# Designing a minibinder against signal peptidase I

The target is signal peptidase I from Chloroflexota; the sequence shown may be one domain of it.

Target sequence: MNNLLLFIKQFRLFNISGQSMLPILSDGDVVITTSRIDFFQRGSIIVFTHNSNKEILFVKRIIGLPTEILNCNESFENIIIDSDEIFVLGDNQLDSFDSRKYGPIKMDQVLGKIIFRVWPLNKFGLIK

Starting minibinder, 86 residues: MSPAEAEAVVARIAKALFGEDDEDAFDVVLRLFRIKVESSSLPPEEKAKLNAFLDNVEHGHFDPHDFDSPEDFISLVREVFRDRRR

Computed backbone of the complex, before any changes:
Amino acid sequence: MNNLLLFIKQFRLFNISGQSMLPILSDGDVVITTSRIDFFQRGSIIVFTHNSNKEILFVKRIIGLPTEILNCNESFENIIIDSDEIFVLGDNQLDSFDSRKYGPIKMDQVLGKIIFRVWPLNKFGLIK
Amino acid sequence: MSPAEAEAVVARIAKALFGEDDEDAFDVVLRLFRIKVESSSLPPEEKAKLNAFLDNVEHGHFDPHDFDSPEDFISLVREVFRDRRR
């Protein structure tokens, strides 16, 4: 019983704001997140913050995993991702402020992983 | 629910969401949703309304117009996921 209660508490609702994850996520979407992020996967959509008080939250997709080397086309320079870092992009490449500008983020900045959309109702379901 | 049953439910959900069997993830999230509904403080008639919606989704009979008011739906869902222990 206590294990089930602790397990279900990891699942929370989150309101999507902004344009950076179009077309997969739209401003006003409501999603379920899990705080269990033991194994980061390429393609996961995550919620993270740049400050410890969590006042400003960001949503991006993981494209680079720890210890990987990425070739960023903008500068022809390789990006080396440290063992405690991930590289993130918005799906809306023309309107996203992401790792292309501020570099990889630390894994301890991640608050959750988006798994499911509950609103709007015509998009109820898993998020690819 | 017994401790053994609760542990089995947790293990099944964890396996579907974080394991190799992605094809079951939709059904597992629906089960998670039902558990959240049952444990919520919603009145029984509102719980029945949400469970009926989840039944329709599970059986492929989903119609976005199943709720009379979309704002009422999302308000119920927010209450279901509310984490107020204190």
């Amino acid at each position: 019983m206590n294990n089930l209660l602790l397990f279900i508490k990891q699942f929370r609702l989150f309101n999507i704001s902004g344009q950076s994850m179009l077309p997969i996520l739209s401003d006003g979407d409501v999603v379920i997140t899990t705080s269990r992020i033991d194994f980061f996967q390429r393609g996961s959509i995550i919620v993270f913050t740049h400050n410890s008080n969590k006042e400003i939250l960001f949503v991006k997709r993981i494209i680079g995993l720890p210890t990987e080397i990425l070739n960023c086309n903008e500068s022809f320079e390789n990006i080396i991702i440290d063992s405690d870092e991930i590289f993130v992009l918005g799906d809306n490449q023309l309107d996203s402020f992401d790792s292309r500008k501020y570099g990889p983020i630390k894994m301890d900045q991640v608050l959750g992983k988006i798994i499911f959309r509950v609103w709007p109702l015509n998009k109820f379901g898993l998020i690819k | 629910m017994s401790p053994a049953e609760a542990e089995a439910v947790v293990a099944r959900i964890a396996k579907a969401l974080f394991g190799e069997d992605d094809e079951d993830a939709f059904d597992v999230v629906l089960r998670l949703f039902r558990i959240k509904v049952e444990s919520s403080s919603l009145p029984p008639e509102e719980k029945a309304k949400l469970n009926a919606f989840l039944d329709n989704v599970e059986h492929g009979h989903f119609d976005p117009h199943d709720f009379d008011s979309p704002e009422d739906f999302i308000s119920l869902v927010r209450e279901v996921f509310r984490d107020r222990r204190r």

The structures and every effect on binding described here were computed by a structure prediction model; they are plausible guesses, and nothing was measured.

## p.Leu30Val

This edit shortened a side chain in helix 2 of the binder, and it was inferior by the score. Leu30 had packed against Phe124 of the target, while Val30 kept no steady contact with the target. Phe26 of the binder picked up Phe124 instead, but that did not make up the difference. Valine is smaller than leucine and probably reached too little of the phenylalanine. The starting design remained the current lead.

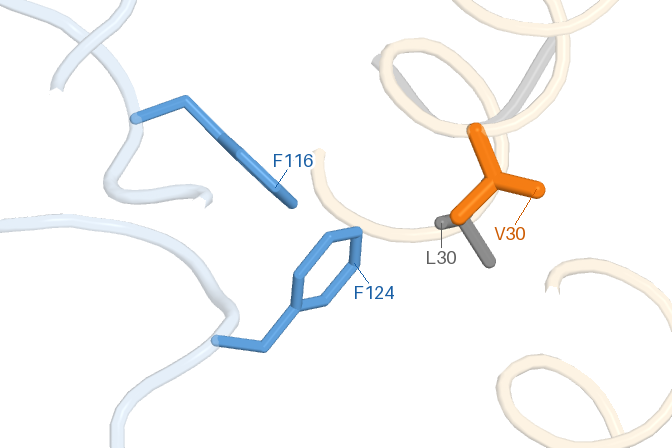
Close-up of p.Leu30Val, with the old side chain in gray, the new one in orange, and the target's Phe116 and Phe124 in blue. Only one of the repeated predictions is pictured each time, with dashes for its possible hydrogen bonds; the text goes by what most predictions agree on, which may be fewer bonds.

## p.Ile35Val

With this edit, also in helix 2, predicted binding was essentially unchanged. Ile35 had packed on the target's Ile8; Val35 still did, and touched Leu4 as well. Both side chains are branched and greasy, so losing one carbon was probably of little consequence here. The edit was not carried forward, and the starting design stayed the current lead.

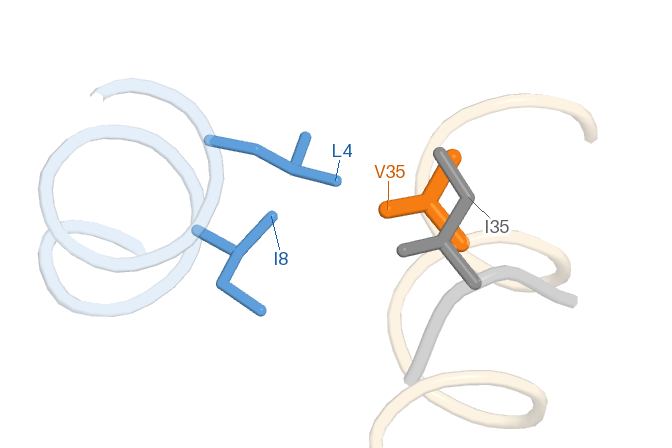
Close-up of p.Ile35Val beside the target's Leu4 and Ile8.

## p.Val29Arg with p.Val57Gly

This design placed an arginine in helix 2 and a glycine in helix 3, and the calculation strongly disfavored the pair. In the current lead, Val29 packed on the target's Phe116 and Val57 on its Phe124. With both edits in place, the model could not settle on a reliable position for either residue. A charge facing an aromatic ring and the loss of a whole side chain are both plausible causes, but the design does not separate them. The current lead was kept.

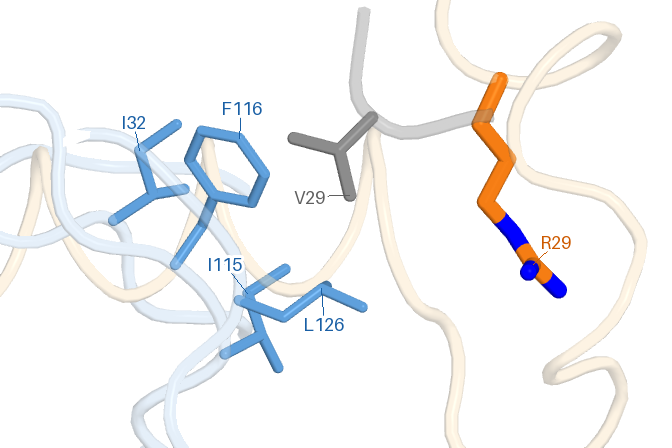
Close-up of p.Val29Arg, laid onto the earlier design's pose, near the target's Ile32, Ile115, Phe116 and Leu126.

## p.Phe26Leu

The predicted effect of this helix 2 edit was negative. Phe26 had sat against Phe116, Gly125 and Leu126 of the target, and Leu26 could not be placed there with confidence. Leucine is greasy too, but it lacks the flat aromatic ring, which may be what this site uses. The starting design was still the current lead.

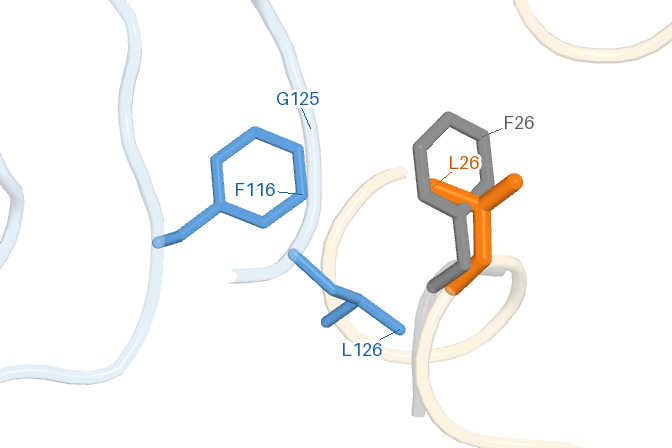
Close-up of p.Phe26Leu beside the target's Phe116, Gly125 and Leu126.

## p.Pro70Ile with p.Ile74Arg

For these two edits in helix 4, predicted affinity was much lower. Pro70 had packed on the target's Trp119, and Ile74 on Val30 and Trp119. Neither replacement was given a trustworthy position. Putting a charged arginine in a greasy contact is a likely part of the problem, though this design alone cannot apportion the blame. The current lead did not change.

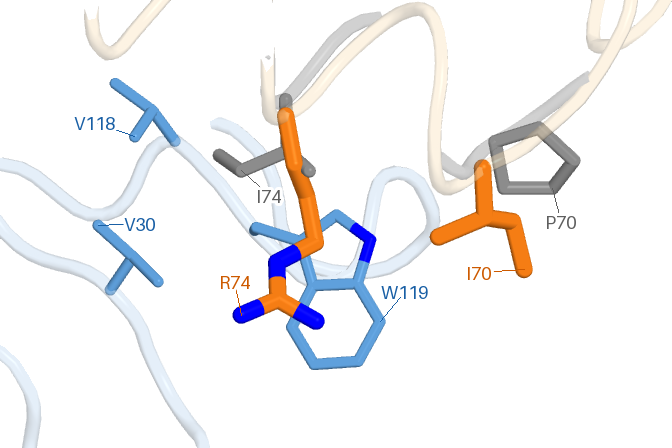
Close-up of p.Pro70Ile and p.Ile74Arg near the target's Val30, Val118 and Trp119.

## p.Ile74Arg

Made alone, this helix 4 edit was inferior by the score, though by less than when p.Pro70Ile came with it. Arg74 still lay against the target's Trp119 but lost Val30. Elsewhere, the binder's Leu32 lost Ile8, and Arg78 lost its hydrogen bond to Asn15. A charged side chain probably pairs poorly with a greasy residue such as Val30. The starting design stayed the current lead.

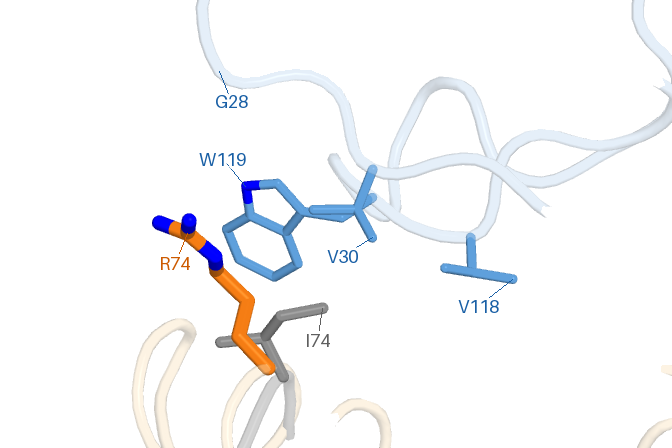
Close-up of p.Ile74Arg near the target's Gly28, Val30, Val118 and Trp119.

## p.Phe26Tyr

This edit added a hydroxyl group to the helix 2 ring, and the calculation favored it. Tyr26 kept all the contacts Phe26 had made, with Phe116, Gly125 and Leu126 of the target, and the binder's Phe18 now packed on Phe11. Keeping the aromatic ring fits the poorer result for leucine here, but the contacts do not show what the hydroxyl contributed. The design with Tyr26 became the current lead.

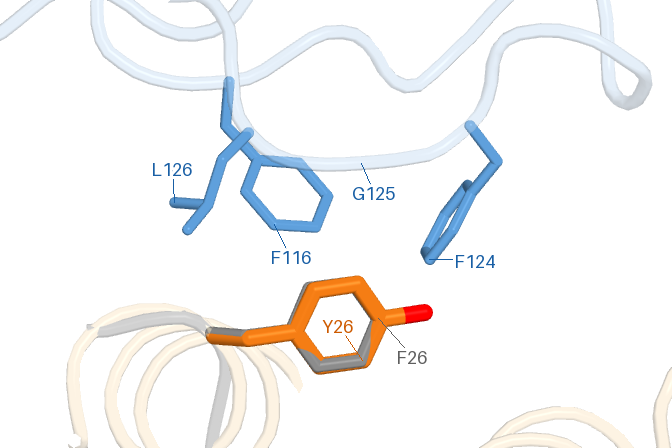
Close-up of p.Phe26Tyr beside the target's Phe116, Phe124, Gly125 and Leu126.

## p.Phe53Leu

Predicted binding was sharply reduced by this edit in helix 3. Phe53 had packed on Leu121 and Phe124 of the target, and the model found no dependable position for Leu53. The smaller side chain, without a ring, probably fills this greasy site less well. The current lead kept Phe53.

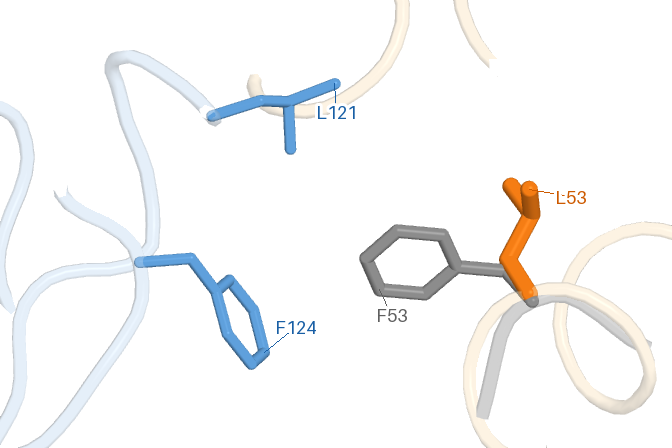
Close-up of p.Phe53Leu, laid onto the earlier design's pose, beside the target's Leu121 and Phe124.

## p.Met1His with p.Leu32Gln

This pair, one edit at the start of the chain and one in helix 2, was disfavored by the calculation. Met1 of the binder had touched Met1 of the target, and His1 made no steady contact. Gln32 still met Ile8 and Phe11, as Leu32 had. The binder gained some contacts, including a salt bridge from Asp22 to Lys128, but Ala14 lost Phe7, Phe18 lost Phe11 and Ile35 lost Leu4. A polar amide between two greasy residues may have cost something, but the two edits were not tested apart. Neither was carried forward.

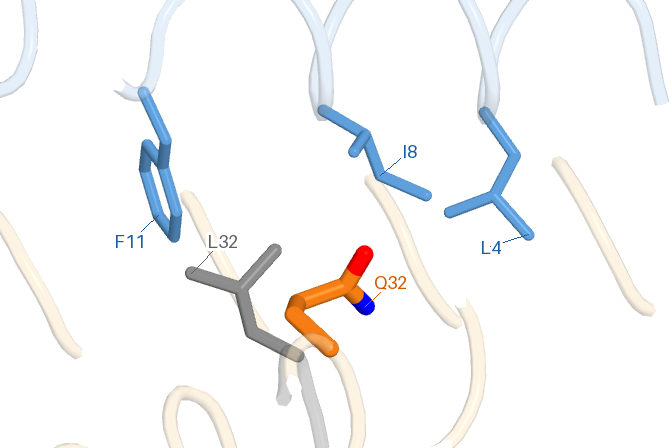
Close-up of p.Leu32Gln beside the target's Leu4, Ile8 and Phe11.

## p.Ile74Leu

The predicted effect of this helix 4 edit was positive. Leu74 packed on the same target residues as Ile74, Val30 and Trp119. The two side chains are equally large and greasy and differ only in where they branch, so the contacts do not explain the gain. They do agree with the arginine result in suggesting that this position should stay greasy. The design with Leu74 became the current lead, alongside Tyr26.

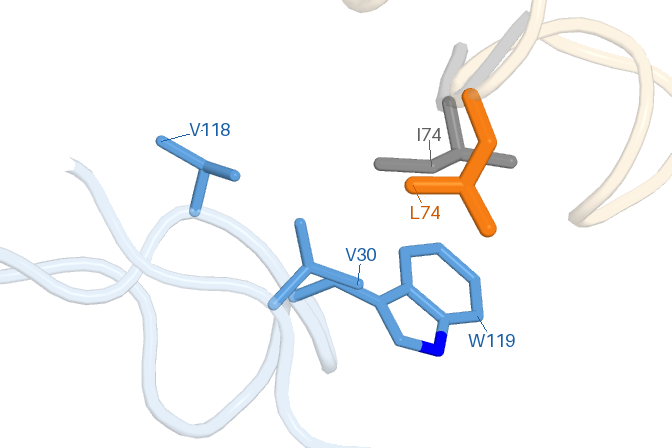
Close-up of p.Ile74Leu beside the target's Val30, Val118 and Trp119.

## p.Phe81Ile

This edit near the end of helix 4 was far inferior by the score. Phe81 had touched four target residues: Phe11, Arg12, Leu13 and Ile32. Ile81 had no confident placement against any of them. Isoleucine is smaller and has no ring, so it probably cannot cover such a broad patch. The current lead kept Phe81.

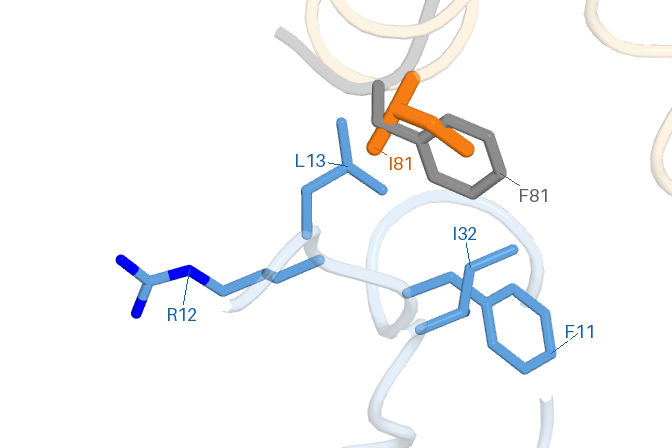
Close-up of p.Phe81Ile near the target's Phe11, Arg12, Leu13 and Ile32.

## p.Ala25Val with p.Tyr26Met

With these neighboring helix 2 edits, predicted affinity was lower. Val25 packed on the target's Leu126 just as Ala25 had. Met26 kept Phe116 and Leu126 but gave up Gly125. Losing the aromatic ring at position 26 is a reasonable suspect, since leucine had also done worse there, but any part played by Val25 is unknown. The current lead stayed as it was.

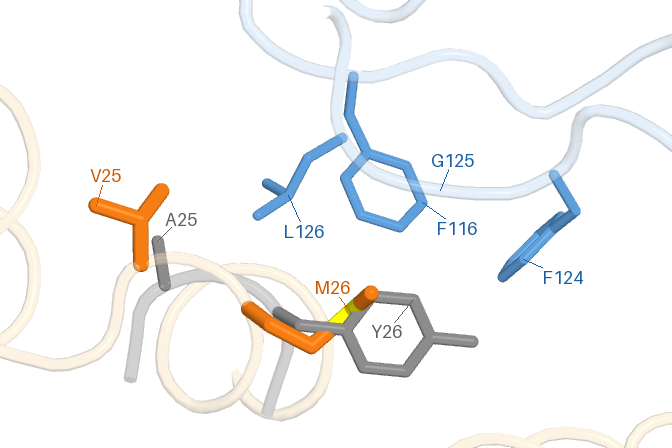
Close-up of p.Ala25Val and p.Tyr26Met near the target's Phe116, Phe124, Gly125 and Leu126.

## p.Ala25Asp with p.Phe53Leu

The calculation strongly disfavored this pair. Asp25 made only slight contact with the target's Leu126, and Leu53 grazed Leu121 and no longer met Phe124. Lys36 of the binder also lost its hydrogen bond to the backbone of Phe11. Since p.Phe53Leu alone had already been far worse, the smaller side chain at 53 probably accounts for much of this; what the new charge at 25 added cannot be told. The current lead was retained.

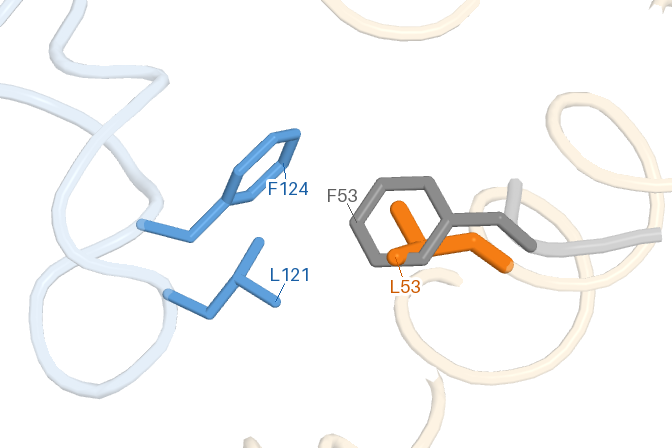
Close-up of p.Phe53Leu beside the target's Leu121 and Phe124.

## p.Asp83Trp

Predicted binding was about the same after this edit in the loop following helix 4. Asp83 had formed a salt bridge with the target's Arg12, whereas Trp83 lost it and only brushed Lys9. Ala6 of the binder also lost Leu4. The contacts alone would suggest a loss, so they do not explain the result; perhaps the salt bridge counted for little. The current lead kept Asp83.

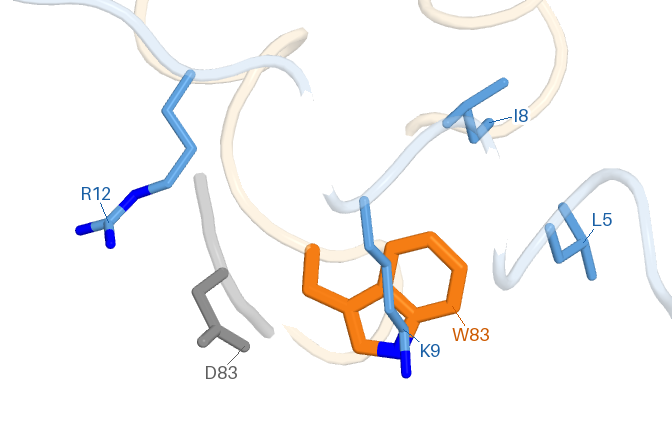
Close-up of p.Asp83Trp near the target's Leu5, Ile8, Lys9 and Arg12.

## p.Ala14Glu with p.Asp72Glu

This design, with one edit in helix 1 and one in helix 4, was superior by the score. Glu14 kept the contact Ala14 had made with the target's Phe7 and added a salt bridge with Arg36. Residue 72 had no steady contact with the target before or after. The new pairing of opposite charges is a likely source of the gain, but the edits were not separated. Both entered the current lead.

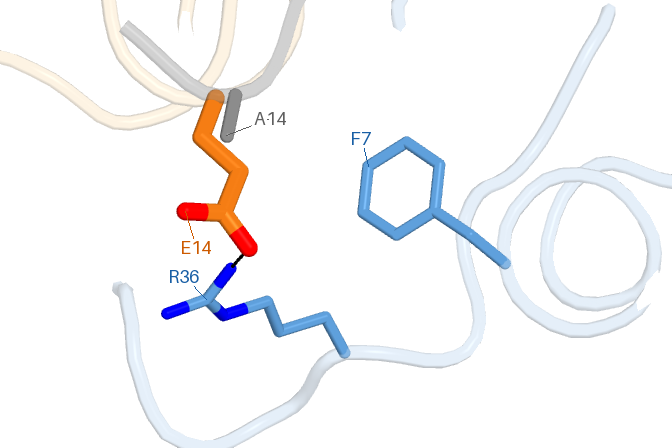
Close-up of p.Ala14Glu beside the target's Phe7 and Arg36.

## p.Phe62His

This loop edit left predicted affinity about level. Phe62 had packed on Leu121 and Phe124 of the target, and His62 touched both only lightly. The smaller, more polar ring lost contact without a matching penalty, so the aromatic packing here probably matters less than at Phe53. The current lead kept Phe62.

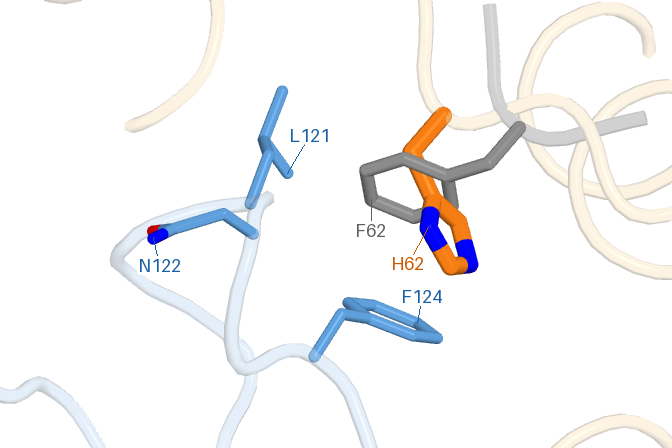
Close-up of p.Phe62His near the target's Leu121, Asn122 and Phe124.

## p.Arg78Phe with p.Phe81Ile

Predicted binding was greatly reduced by this helix 4 pair. Arg78 had packed on the target's Leu13 and hydrogen-bonded to Asn15, while Phe81 covered Phe11, Arg12, Leu13 and Ile32. Neither new side chain was positioned reliably. Ile81 had been just as damaging alone, so it probably explains much of the drop, and the effect of Phe78 remains unknown. The current lead did not change.

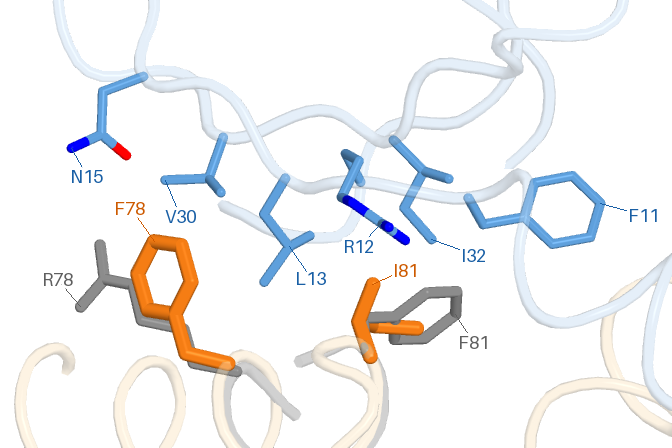
Close-up of p.Arg78Phe and p.Phe81Ile near the target's Phe11, Arg12, Leu13, Asn15, Val30 and Ile32.

## p.Pro64Leu with p.Phe73Tyr

The calculation favored this pair, one edit in a loop and one in helix 4. Leu64 packed on the target's Leu121, which Pro64 had hardly met. Tyr73 kept Phe73's packing on Trp119 and Leu121, and its side chain added a hydrogen bond to the backbone of Val118. The binder's Phe33 lost Phe124, and the contact between the two Met1 residues went too. Extra greasy contact and a new polar one could each have helped, but their shares are unknown. Both edits joined the current lead.

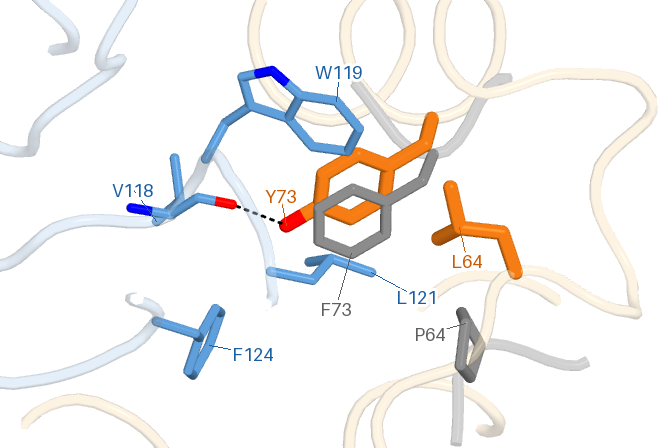
Close-up of p.Pro64Leu and p.Phe73Tyr near the target's Val118, Trp119, Leu121 and Phe124.

## p.Leu30Trp with p.Tyr73Trp

The predicted effect of these two edits, in helices 2 and 4, was strongly negative. Trp30 packed on Phe116 as well as Phe124, and Trp73 reached Val118, Trp119, Leu121 and Phe124. Even so, the hydrogen bond from residue 73 to the backbone of Val118 was gone, the binder's Phe18 lost Phe11, and Phe53 lost Leu121. Two bulky side chains may have disturbed neighboring packing, though which edit did more is not known. Neither was kept.

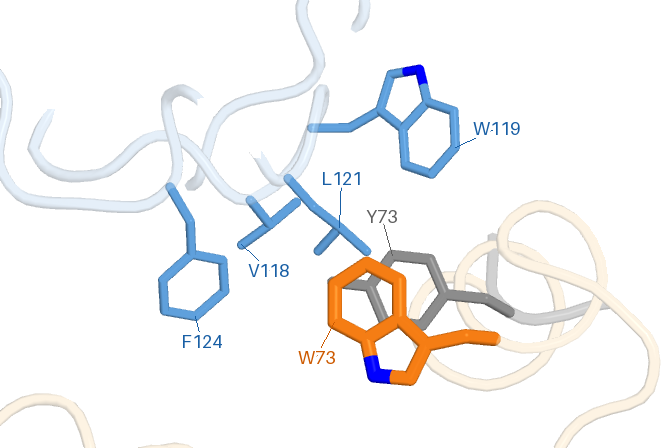
Close-up of p.Tyr73Trp beside the target's Val118, Trp119, Leu121 and Phe124.

## The final design

The overall best was the design that already held Tyr26, Leu74, Glu14, Glu72, Leu64 and Tyr73. It was far superior to the starting design by the score, and its interface was predicted with confidence.

Final minibinder: MSPAEAEAVVARIEKALFGEDDEDAYDVVLRLFRIKVESSSLPPEEKAKLNAFLDNVEHGHFDLHDFDSPEEYLSLVREVFRDRRR

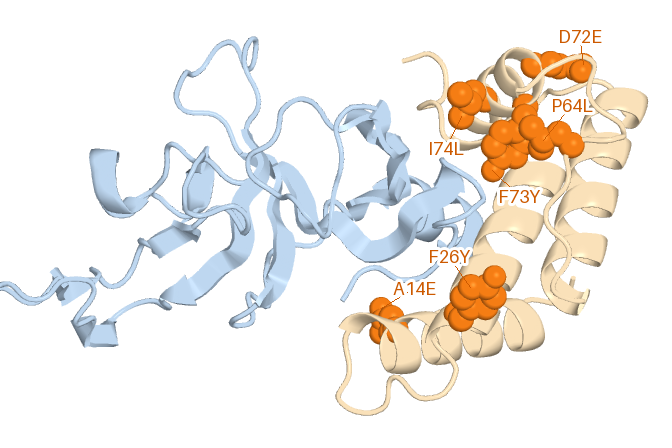
The whole final complex, with the target in pale blue, the binder in pale orange, and the side chains that differ from the start as orange spheres.

## What this target wants from a binder

The target offers a largely greasy surface, rich in aromatic residues, with a few polar and charged points. The predictions favor answering it with well-filled greasy contacts. Phe81, against Phe11, Arg12, Leu13 and Ile32, and Phe53, against Leu121 and Phe124, look most important: the smaller, ringless replacements tried there were heavily penalized. Position 26 also favors an aromatic ring, with tyrosine ahead of phenylalanine.

Position 74 needs a greasy side chain, leucine over isoleucine, and arginine is best avoided. At position 30, leucine beat valine; tryptophan failed there only alongside p.Tyr73Trp, so its own effect is open. Tyrosine at 73 is promising for combining ring packing with a hydrogen bond, but it arrived with Leu64. Glu14, facing Arg36, is similarly promising, although it came with Glu72.

Positions 35, 62 and 83 tolerated the single changes tried, which makes them reasonable places to adjust other properties. The evidence is weaker for Val29, Val57, Leu32, Pro70 and Arg78, whose replacements were tested only in combination, but keeping them is the cautious choice. Above all, the predictions advise against trading large greasy side chains for smaller ones at the central aromatic positions, and against placing a charge where the target offers only greasy contact.